The target surface covered by this binder is built from short stretches of strand and the loops around them, with aromatic and aliphatic side chains set among charged ones. It belongs to a bacterial dTDP-4-dehydrorhamnose 3,5-epimerase, and the 64-residue minibinder lays two helices across it. All structures and binding effects here are computed predictions, not measurements.

Target sequence: MINKKYLKKTETQNYKNKNNIEGVKVISLKRFLDCGGSFSEIMRVSKGIPVEFKGFDLKQINYSEILPGAIKAGHYHFNQDDIWFVPPSSRALVGLKDLREGSKTYDVVQRLIMGDGQASLLFIPRGVLHGVANLWQKPSSLIYFVNQNFDADKPDEHRLSQEEFGEGFWEIAKG

Starting binder: MTKEEALRALAELDAENRKTVAEFTALNDKAETDEEAREVIDLWWPPSRRYEAMRDELRKLAGI

Predicted structure:
């Protein structure tokens, strides 16, 4: 049934001013403050499924440390969706670009700050190019949840150059 | 369609998708430039979009 391909695109128009990529979601998390600090639920899971992301089959949770000045961009996946969390005590610049020709937001680029006193989850569907950078002077933390285990023989992790995000994208002065 | 039939169809659909992903991964591994990789992504997205639509429908029928 799925042998047909859409080989022809009738029209492509890139409106650079649209900031919301189709299928990308940001969910704010509550922070409960007290005199000893704060508490937040990051992800509540029932029978292996995150309750806020029905259909996301949680398989693996990763921790990444991003040193000052480091840029880890641009990655994409064919069968993996990502959910990203940057702790409020940390700070990271996140870049996204929609590589899905035929999407309403094809070629749209998003630029956002995660952490920095805020607790949120970022859902990144497959086919969306993504990257993270630390433009600040302390190490940054990224915790991310994925729907497949890493396969060292055939990893579903692919790359485009960081220039795909645009000139100057990874610089503070652009903000 | 029964829940059990939907689950079986979903397993078959997921297996077919894994084969398709392996094929696009192999094509992508041969890409030497960002432009060549983007061409592979263009070929990948339409079947992936159809897969996700069918998967969502089958999950609904299976109650998951």

Each mutant is built on the running best and compared with it, beginning with the starting binder.

## Mutant 1: T25N/D34E

It would seem that T25N/D34E lowers predicted affinity. On the first helix, Asn25 adds hydrogen bonds to the target's Asp156 and His158, where threonine only rested against His158. On the second, Glu34 keeps the bond to the backbone of target Ser161 but loses a second bond to that serine. The longer acid may fit less well, though either substitution could be responsible.

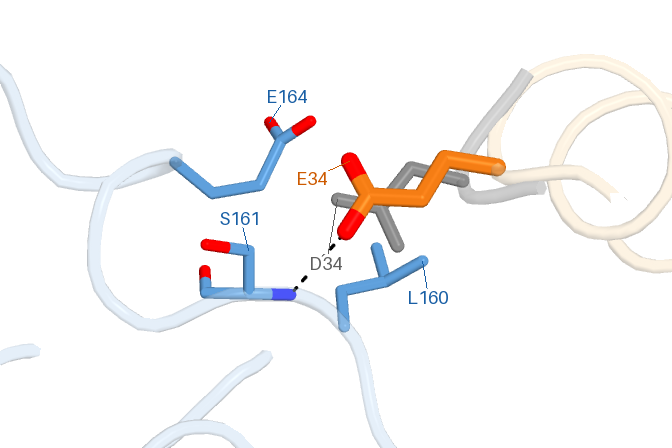
D34E beside target Leu160, Ser161 and Glu164, with the old side chain in gray, the new one in orange and target residues in blue. Here and below, any dashes link polar atoms that lie close in one sampled model; the text goes by what most predictions agree on, which may be fewer bonds.

## Mutant 2: N17H/R50N

For N17H/R50N, predicted binding is lower. His17 preserves the hydrogen bond that asparagine made to the target's Asn79, and binder position 50 has no lasting contact before or after. The binder's Asp34 loses some packing against target Ser161, but the contacts offer little explanation.

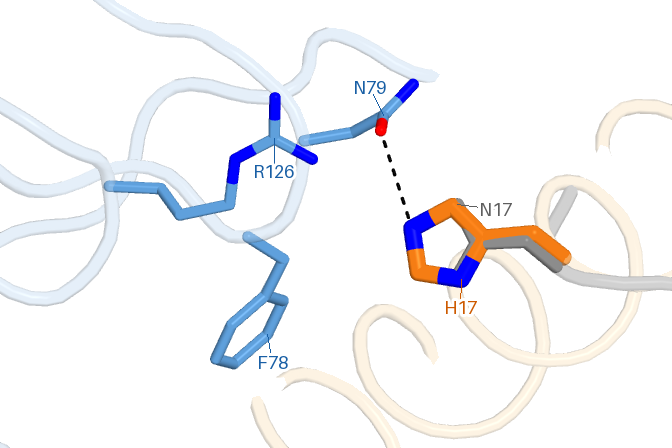
N17H with target Phe78, Asn79 and Arg126.

## Mutant 3: L43F/R59Q

L43F/R59Q behaves as a compromised binder in the prediction. Neither leucine nor phenylalanine at 43 engages the target. Near the end of the second helix, Gln59 retains arginine's hydrogen bond to the backbone of target Gly55 but no longer lies against that residue. The lost packing may matter, as may the extra bulk at 43.

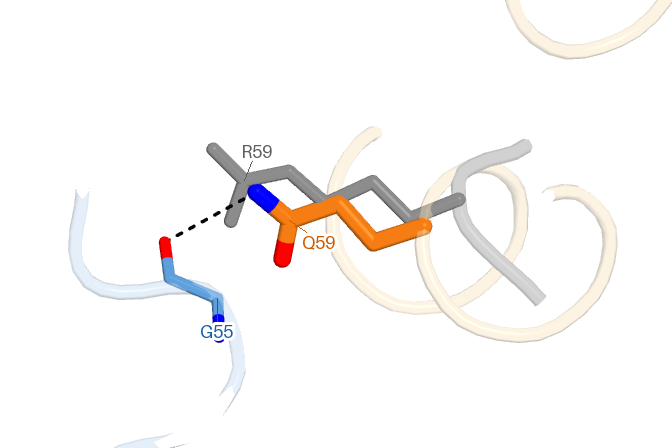
R59Q with target Gly55.

## Mutant 4: I41L/R49Q

Swap in I41L/R49Q and the binder is expected to end up weaker. The binder's Ile41 sits against a hydrophobic patch formed by target Tyr76 and Leu99. Leucine keeps both contacts and adds target Phe78, while Gln49 gives up arginine's faint contact with target Gly102. Touching more of the patch does not guarantee a better design.

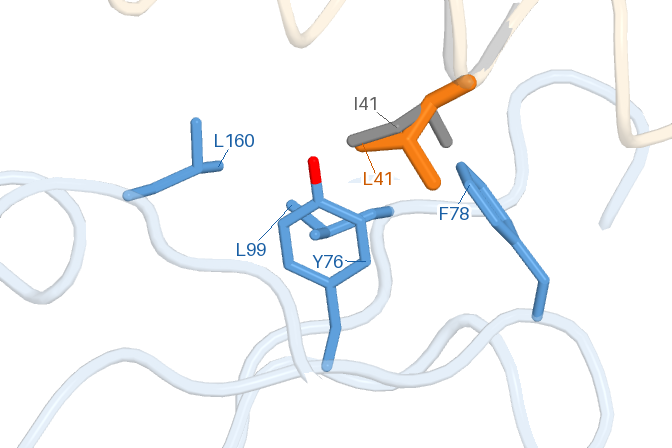
I41L among target Tyr76, Phe78, Leu99 and Leu160.

## Mutant 5: L43I/W44V

L43I/W44V appears to leave predicted affinity far lower. No reliable bound arrangement emerges, so the new contacts cannot be read. Leu43 had no regular partner on the target, whereas Trp44 lay against its Phe78, Arg126 and Gly127. Valine cannot cover the area of an indole ring, which makes W44V the likelier cause.

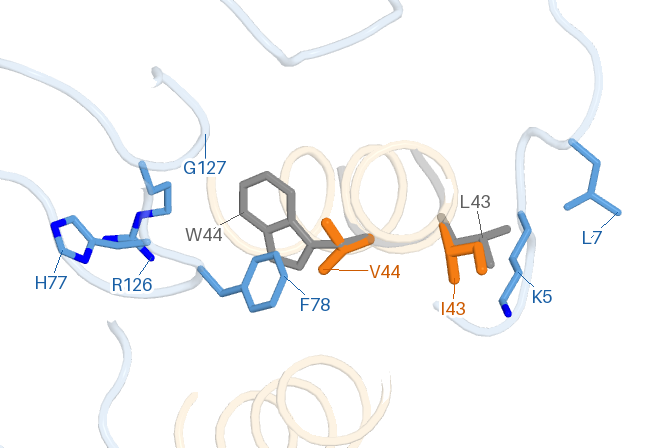
W44V and L43I laid onto the earlier design's pose, with target residues including His77, Phe78, Arg126 and Gly127.

## Mutant 6: R50Q/R59H

For R50Q/R59H, computed binding holds steady, and the running best stays. Binder position 50 again has no stable contact. His59 loses the backbone hydrogen bond to target Gly55 but still lies against it, the reverse of glutamine in mutant 3. This suggests that covering the glycine matters more than bonding to it.

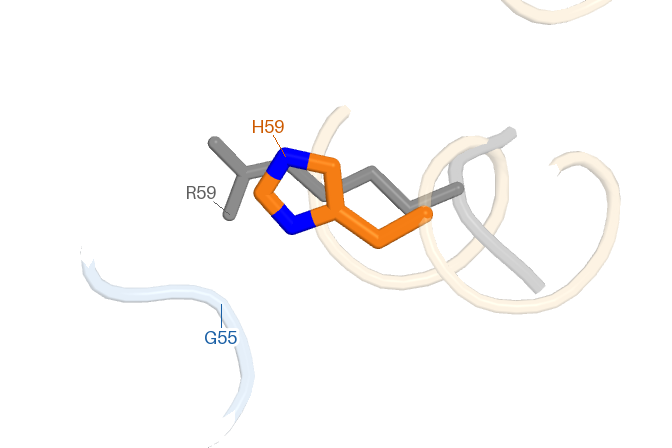
R59H with target Gly55.

## Mutant 7: I41L/R59D

I41L/R59D is predicted to be a poorer binder. Leu41 again adds Phe78 to its contacts with the target's Tyr76 and Leu99, while the short Asp59 loses hold of target Gly55 altogether. That fits a preference for packing at 59, but both mutants containing leucine at 41 have fallen short, so the blame may be shared.

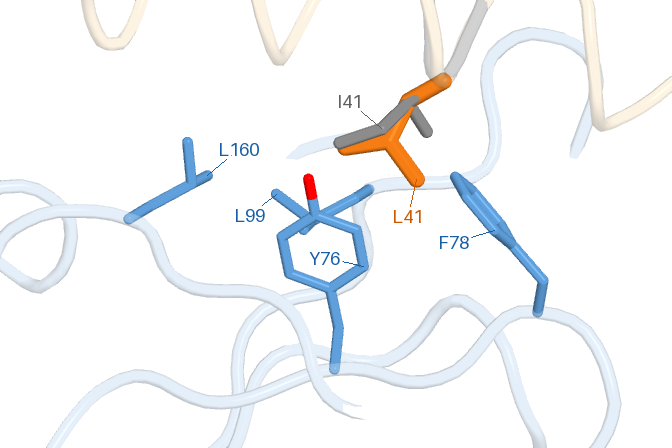
I41L with target Tyr76, Phe78, Leu99 and Leu160.

## Mutant 8: I41V/P46I

Swap in I41V/P46I and modelled binding weakens. Val41 reaches the same target residues as isoleucine, Tyr76 and Leu99, with one carbon fewer to fill the space. Binder position 46 makes no sustained contact as proline or isoleucine. Looser packing or a change in the helix on losing proline could account for the drop.

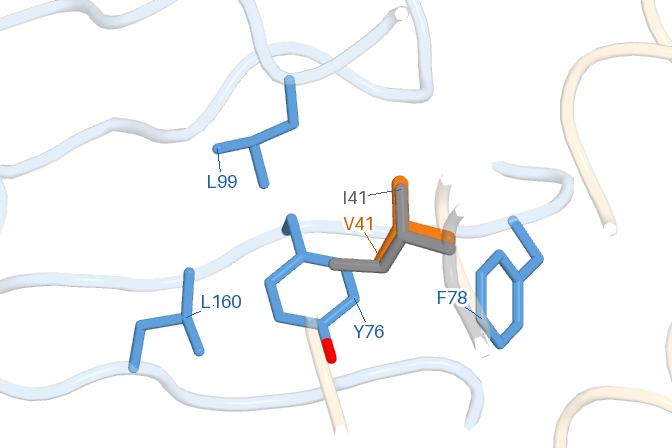
I41V with target Tyr76, Phe78, Leu99 and Leu160.

## Mutant 9: T25S/R38W

It would seem that T25S/R38W sharply reduces predicted affinity. The binder's Arg38 formed salt bridges with target Asp107 and Glu164 and a hydrogen bond with Tyr106. Tryptophan packs into the area and bonds to Glu164, but cannot balance the two acids' charge, which is probably the main cost. Ser25 meanwhile trades packing on target His158 for a hydrogen bond.

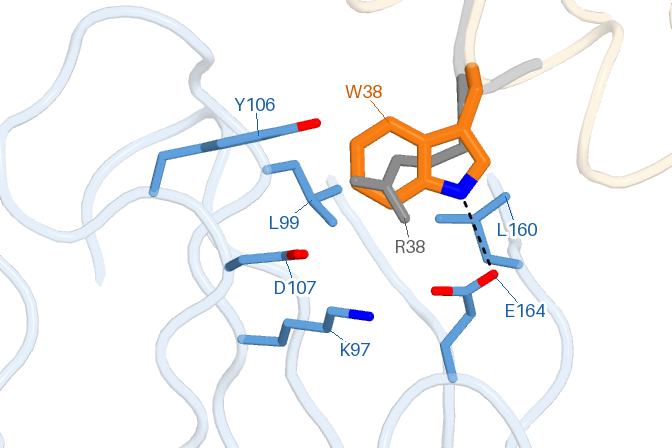
R38W among target Lys97, Leu99, Tyr106, Asp107, Leu160 and Glu164.

## Mutant 10: N17Q/A37I

For N17Q/A37I, predicted binding is much lower. Gln17 still touches target Asn79 but loses the hydrogen bond. Ile37 presses against the target's Tyr76 and Leu160, which alanine only grazed. A branched side chain may crowd this spot, or the missing bond may be costly; the pair does not separate the two.

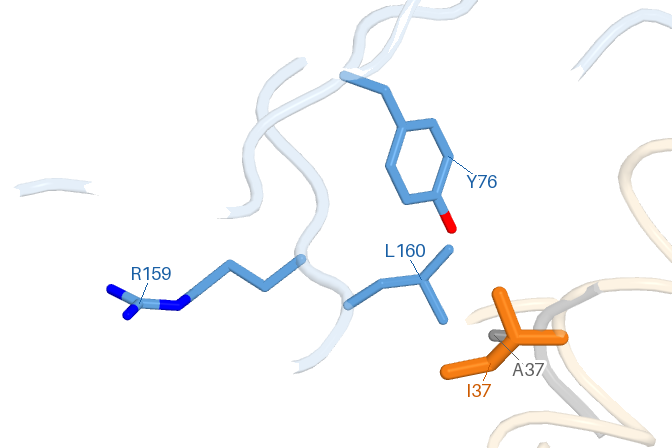
A37I with target Tyr76, Arg159 and Leu160.

## Mutant 11: R49N/R50W

R49N/R50W behaves as a badly compromised binder in the model. Arg49 only brushed target Gly102, Arg50 had no persistent contact, and neither replacement finds a partner. The contacts do not explain so large a loss, though removing two positive charges and placing a helix-unfriendly asparagine at 49 might contribute.

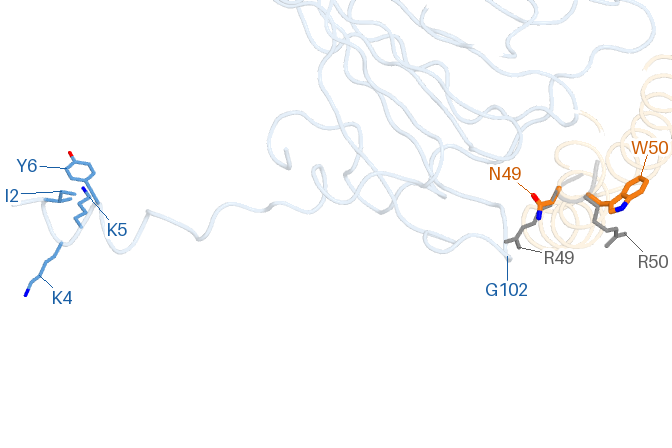
R50W and R49N with target Ile2, Lys4, Lys5, Tyr6 and Gly102.

## Mutant 12: F24M/W45Y

Swap in F24M/W45Y and the binder is predicted to end up stronger, making this the new running best. Met24 packs against target Phe78, as phenylalanine did. Where Trp45 touched only Arg100 on a target loop, Tyr45 lies along Arg100, Glu101 and Gly102.

The binder's Arg49 also gains a hydrogen bond to the Gly102 backbone, and its Asn28 settles against target His158. A closer fit to the loop is a plausible reason for the gain, although flexible methionine may help too.

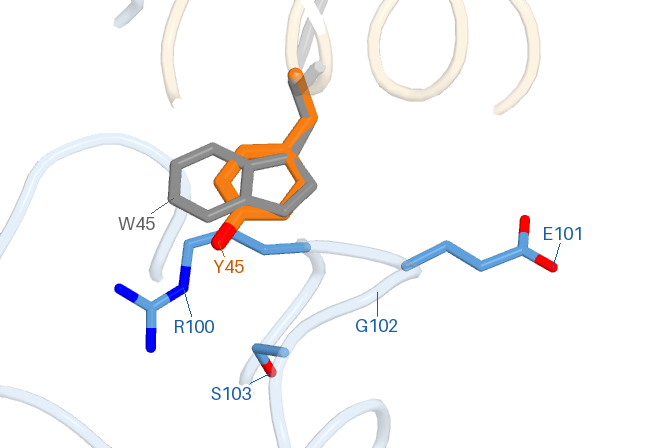
W45Y along target Arg100, Glu101, Gly102 and Ser103.

## Mutant 13: T25I/A37K

T25I/A37K appears to raise predicted affinity further, and both substitutions join F24M/W45Y in the running best. Ile25 extends threonine's contact with target His158 to Phe78 and Asp156, offering a nonpolar surface to the two rings. Lys37 runs along target Leu160 and hydrogen bonds to the backbone of Arg159, beyond alanine's reach.

The binder's Val40 now meets target Phe78 as well. Unlike isoleucine at 37, lysine combines a slender stem with a donor at its tip, which may suit this spot. Neither substitution can claim the gain alone.

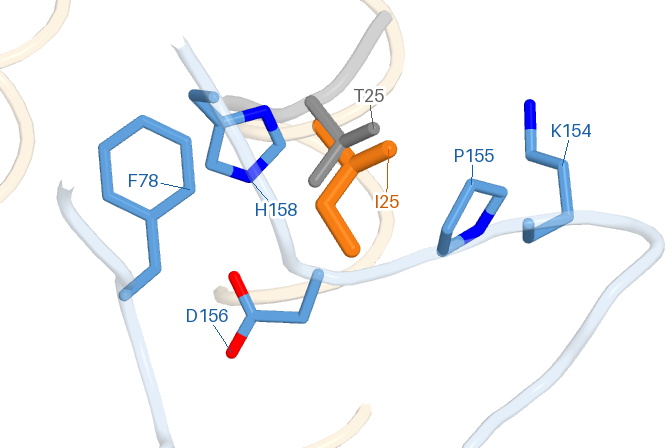
T25I with target Phe78, Lys154, Pro155, Asp156 and His158.

## Mutant 14: A26R/D42E

For A26R/D42E, computed binding falls steeply. The binder shifts on the target, so that Glu42 forms a salt bridge with target Lys154, whereas Asp42 sat near target Glu101. Arg26 skims Glu101, where alanine had no contact. The move costs the binder's hydrogen bonds from Asn17 to Asn79 and from Lys37 to Arg159, plus Val21's packing on Phe78, apparently more than a new salt bridge repays.

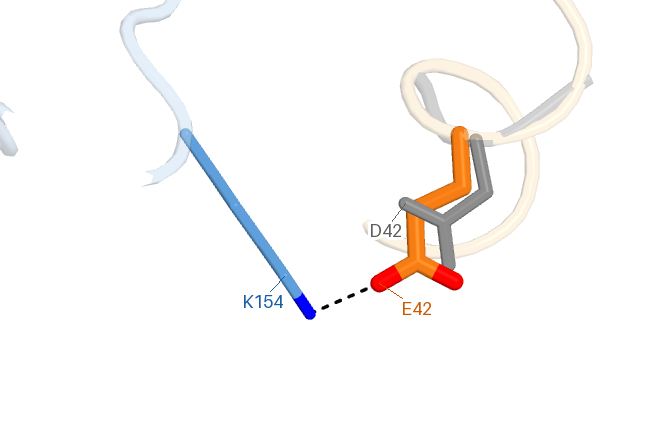
D42E with target Lys154, the old binder laid onto the new pose.

## Mutant 15: K37E/Y51F

K37E/Y51F comes out as a weaker binder in the prediction. Glu37 stays against target Leu160 and bonds to Tyr76, but loses lysine's bond to the Arg159 backbone. The binder's nearby Asp34 also loses both bonds to target Ser161, perhaps unsettled by a second acid. Position 51 hardly reaches target Arg126 with either ring, so suspicion falls mainly on K37E.

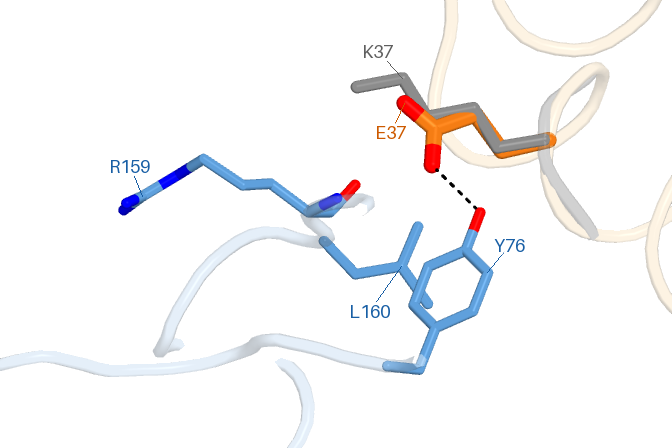
K37E with target Tyr76, Arg159 and Leu160.

## Mutant 16: D34N/D42R

Swap in D34N/D42R and the binder is expected to bind much like the running best, which is retained. Asn34 replaces an unfavorable charge pairing with target Glu164 with a hydrogen bond, keeping one bond to Ser161 but losing the one to its backbone. Arg42 removes the like-charge pairing with target Glu101 and packs against it without a salt bridge. Easing both repulsions brings no net benefit.

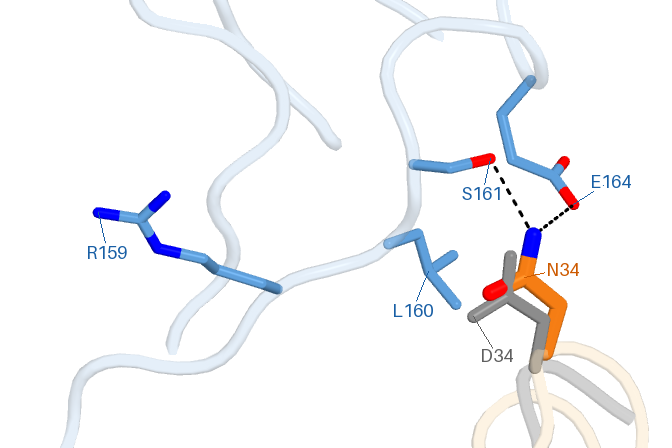
D34N with target Arg159, Leu160, Ser161 and Glu164.

## Mutant 17: V40E/E52Q

It would seem that V40E/E52Q leaves predicted affinity where it was, and neither substitution is kept. Glu40 drops valine's contact with target Phe78, and Gln52 rests against target Arg126 without the former salt bridge. The binder's Arg55 gains a salt bridge to target Asp57 and a bond to the Gly55 backbone, which may offset those losses.

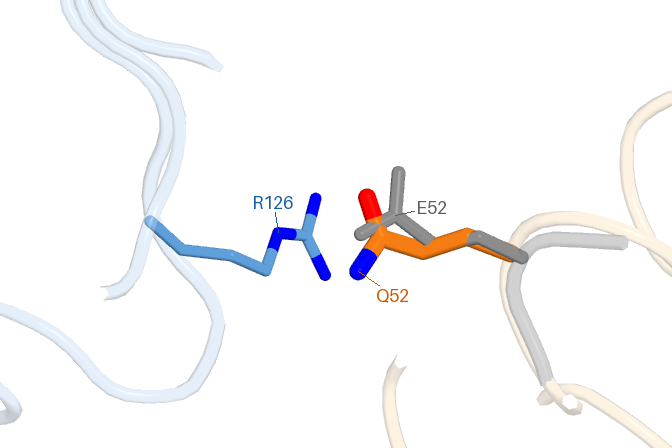
E52Q with target Arg126.

## Mutant 18: I25Y/K37A

For I25Y/K37A, predicted binding is far lower. Tyr25 keeps isoleucine's three target partners and adds Lys154, but the binder's Asn28 and Val40 lose their packing on His158 and Phe78, respectively. Ala37 gives up the bond to the target's Arg159 backbone. Since earlier designs managed with alanine there, crowding by tyrosine may add to the loss.

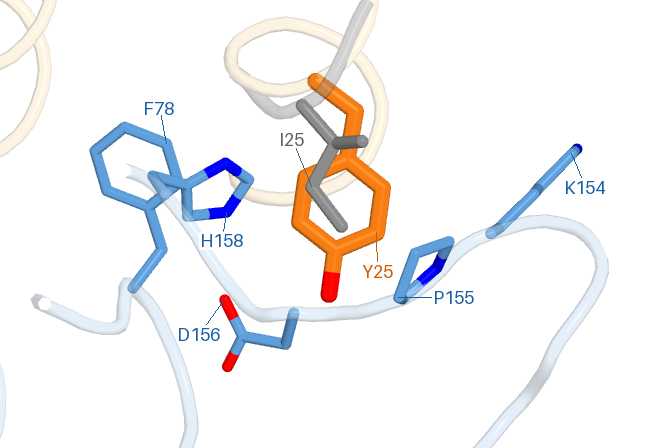
I25Y with target Phe78, Lys154, Pro155, Asp156 and His158.

## What this target wants

The best design overall is mutant 13, which carries F24M/T25I/A37K/W45Y and is predicted to bind more strongly than the start.

Final binder: MTKEEALRALAELDAENRKTVAEMIALNDKAETDEEKREVIDLWYPPSRRYEAMRDELRKLAGI

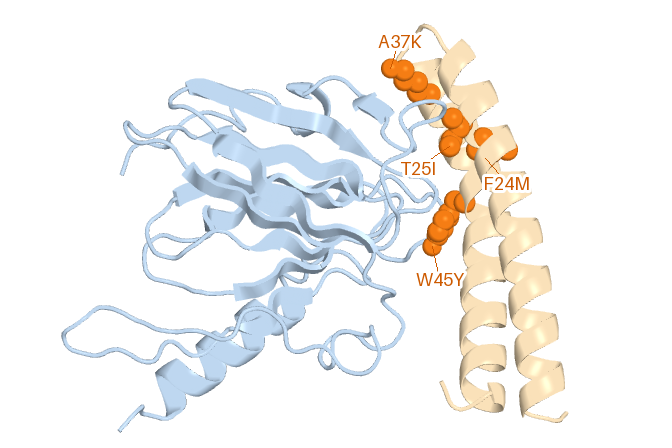
The final complex, with the target in pale blue, the binder in pale orange and side chains that differ from the start as orange spheres.

Because the substitutions came in pairs, preferences at single positions remain inferences. The predictions favor a close nonpolar fit around the target's Tyr76, Phe78, Leu99 and His158, supplied by the binder's Val21, Met24, Ile25, Ile41 and especially the broad ring of Trp44. They also favor tyrosine at 45, lying along the target loop from Arg100 to Gly102.

Among the binder's polar positions, they favor arginine at 38 for the target's Asp107 and Glu164, lysine at 37 for its Arg159 backbone, and a short aspartate or asparagine at 34 for its Ser161. Asn17, Asn28 and Arg49 supply further hydrogen bonds, and position 59 seems to need a side chain that covers target Gly55. Positions 40 and 52 look more forgiving.

The predictions argue against shrinking Trp44, removing the charge at 38, replacing Ile41 with leucine or valine, putting isoleucine or glutamate at 37, and placing a large ring or small polar residue at 25. They also give little reward for an extra contact or salt bridge that comes at the expense of those already in place.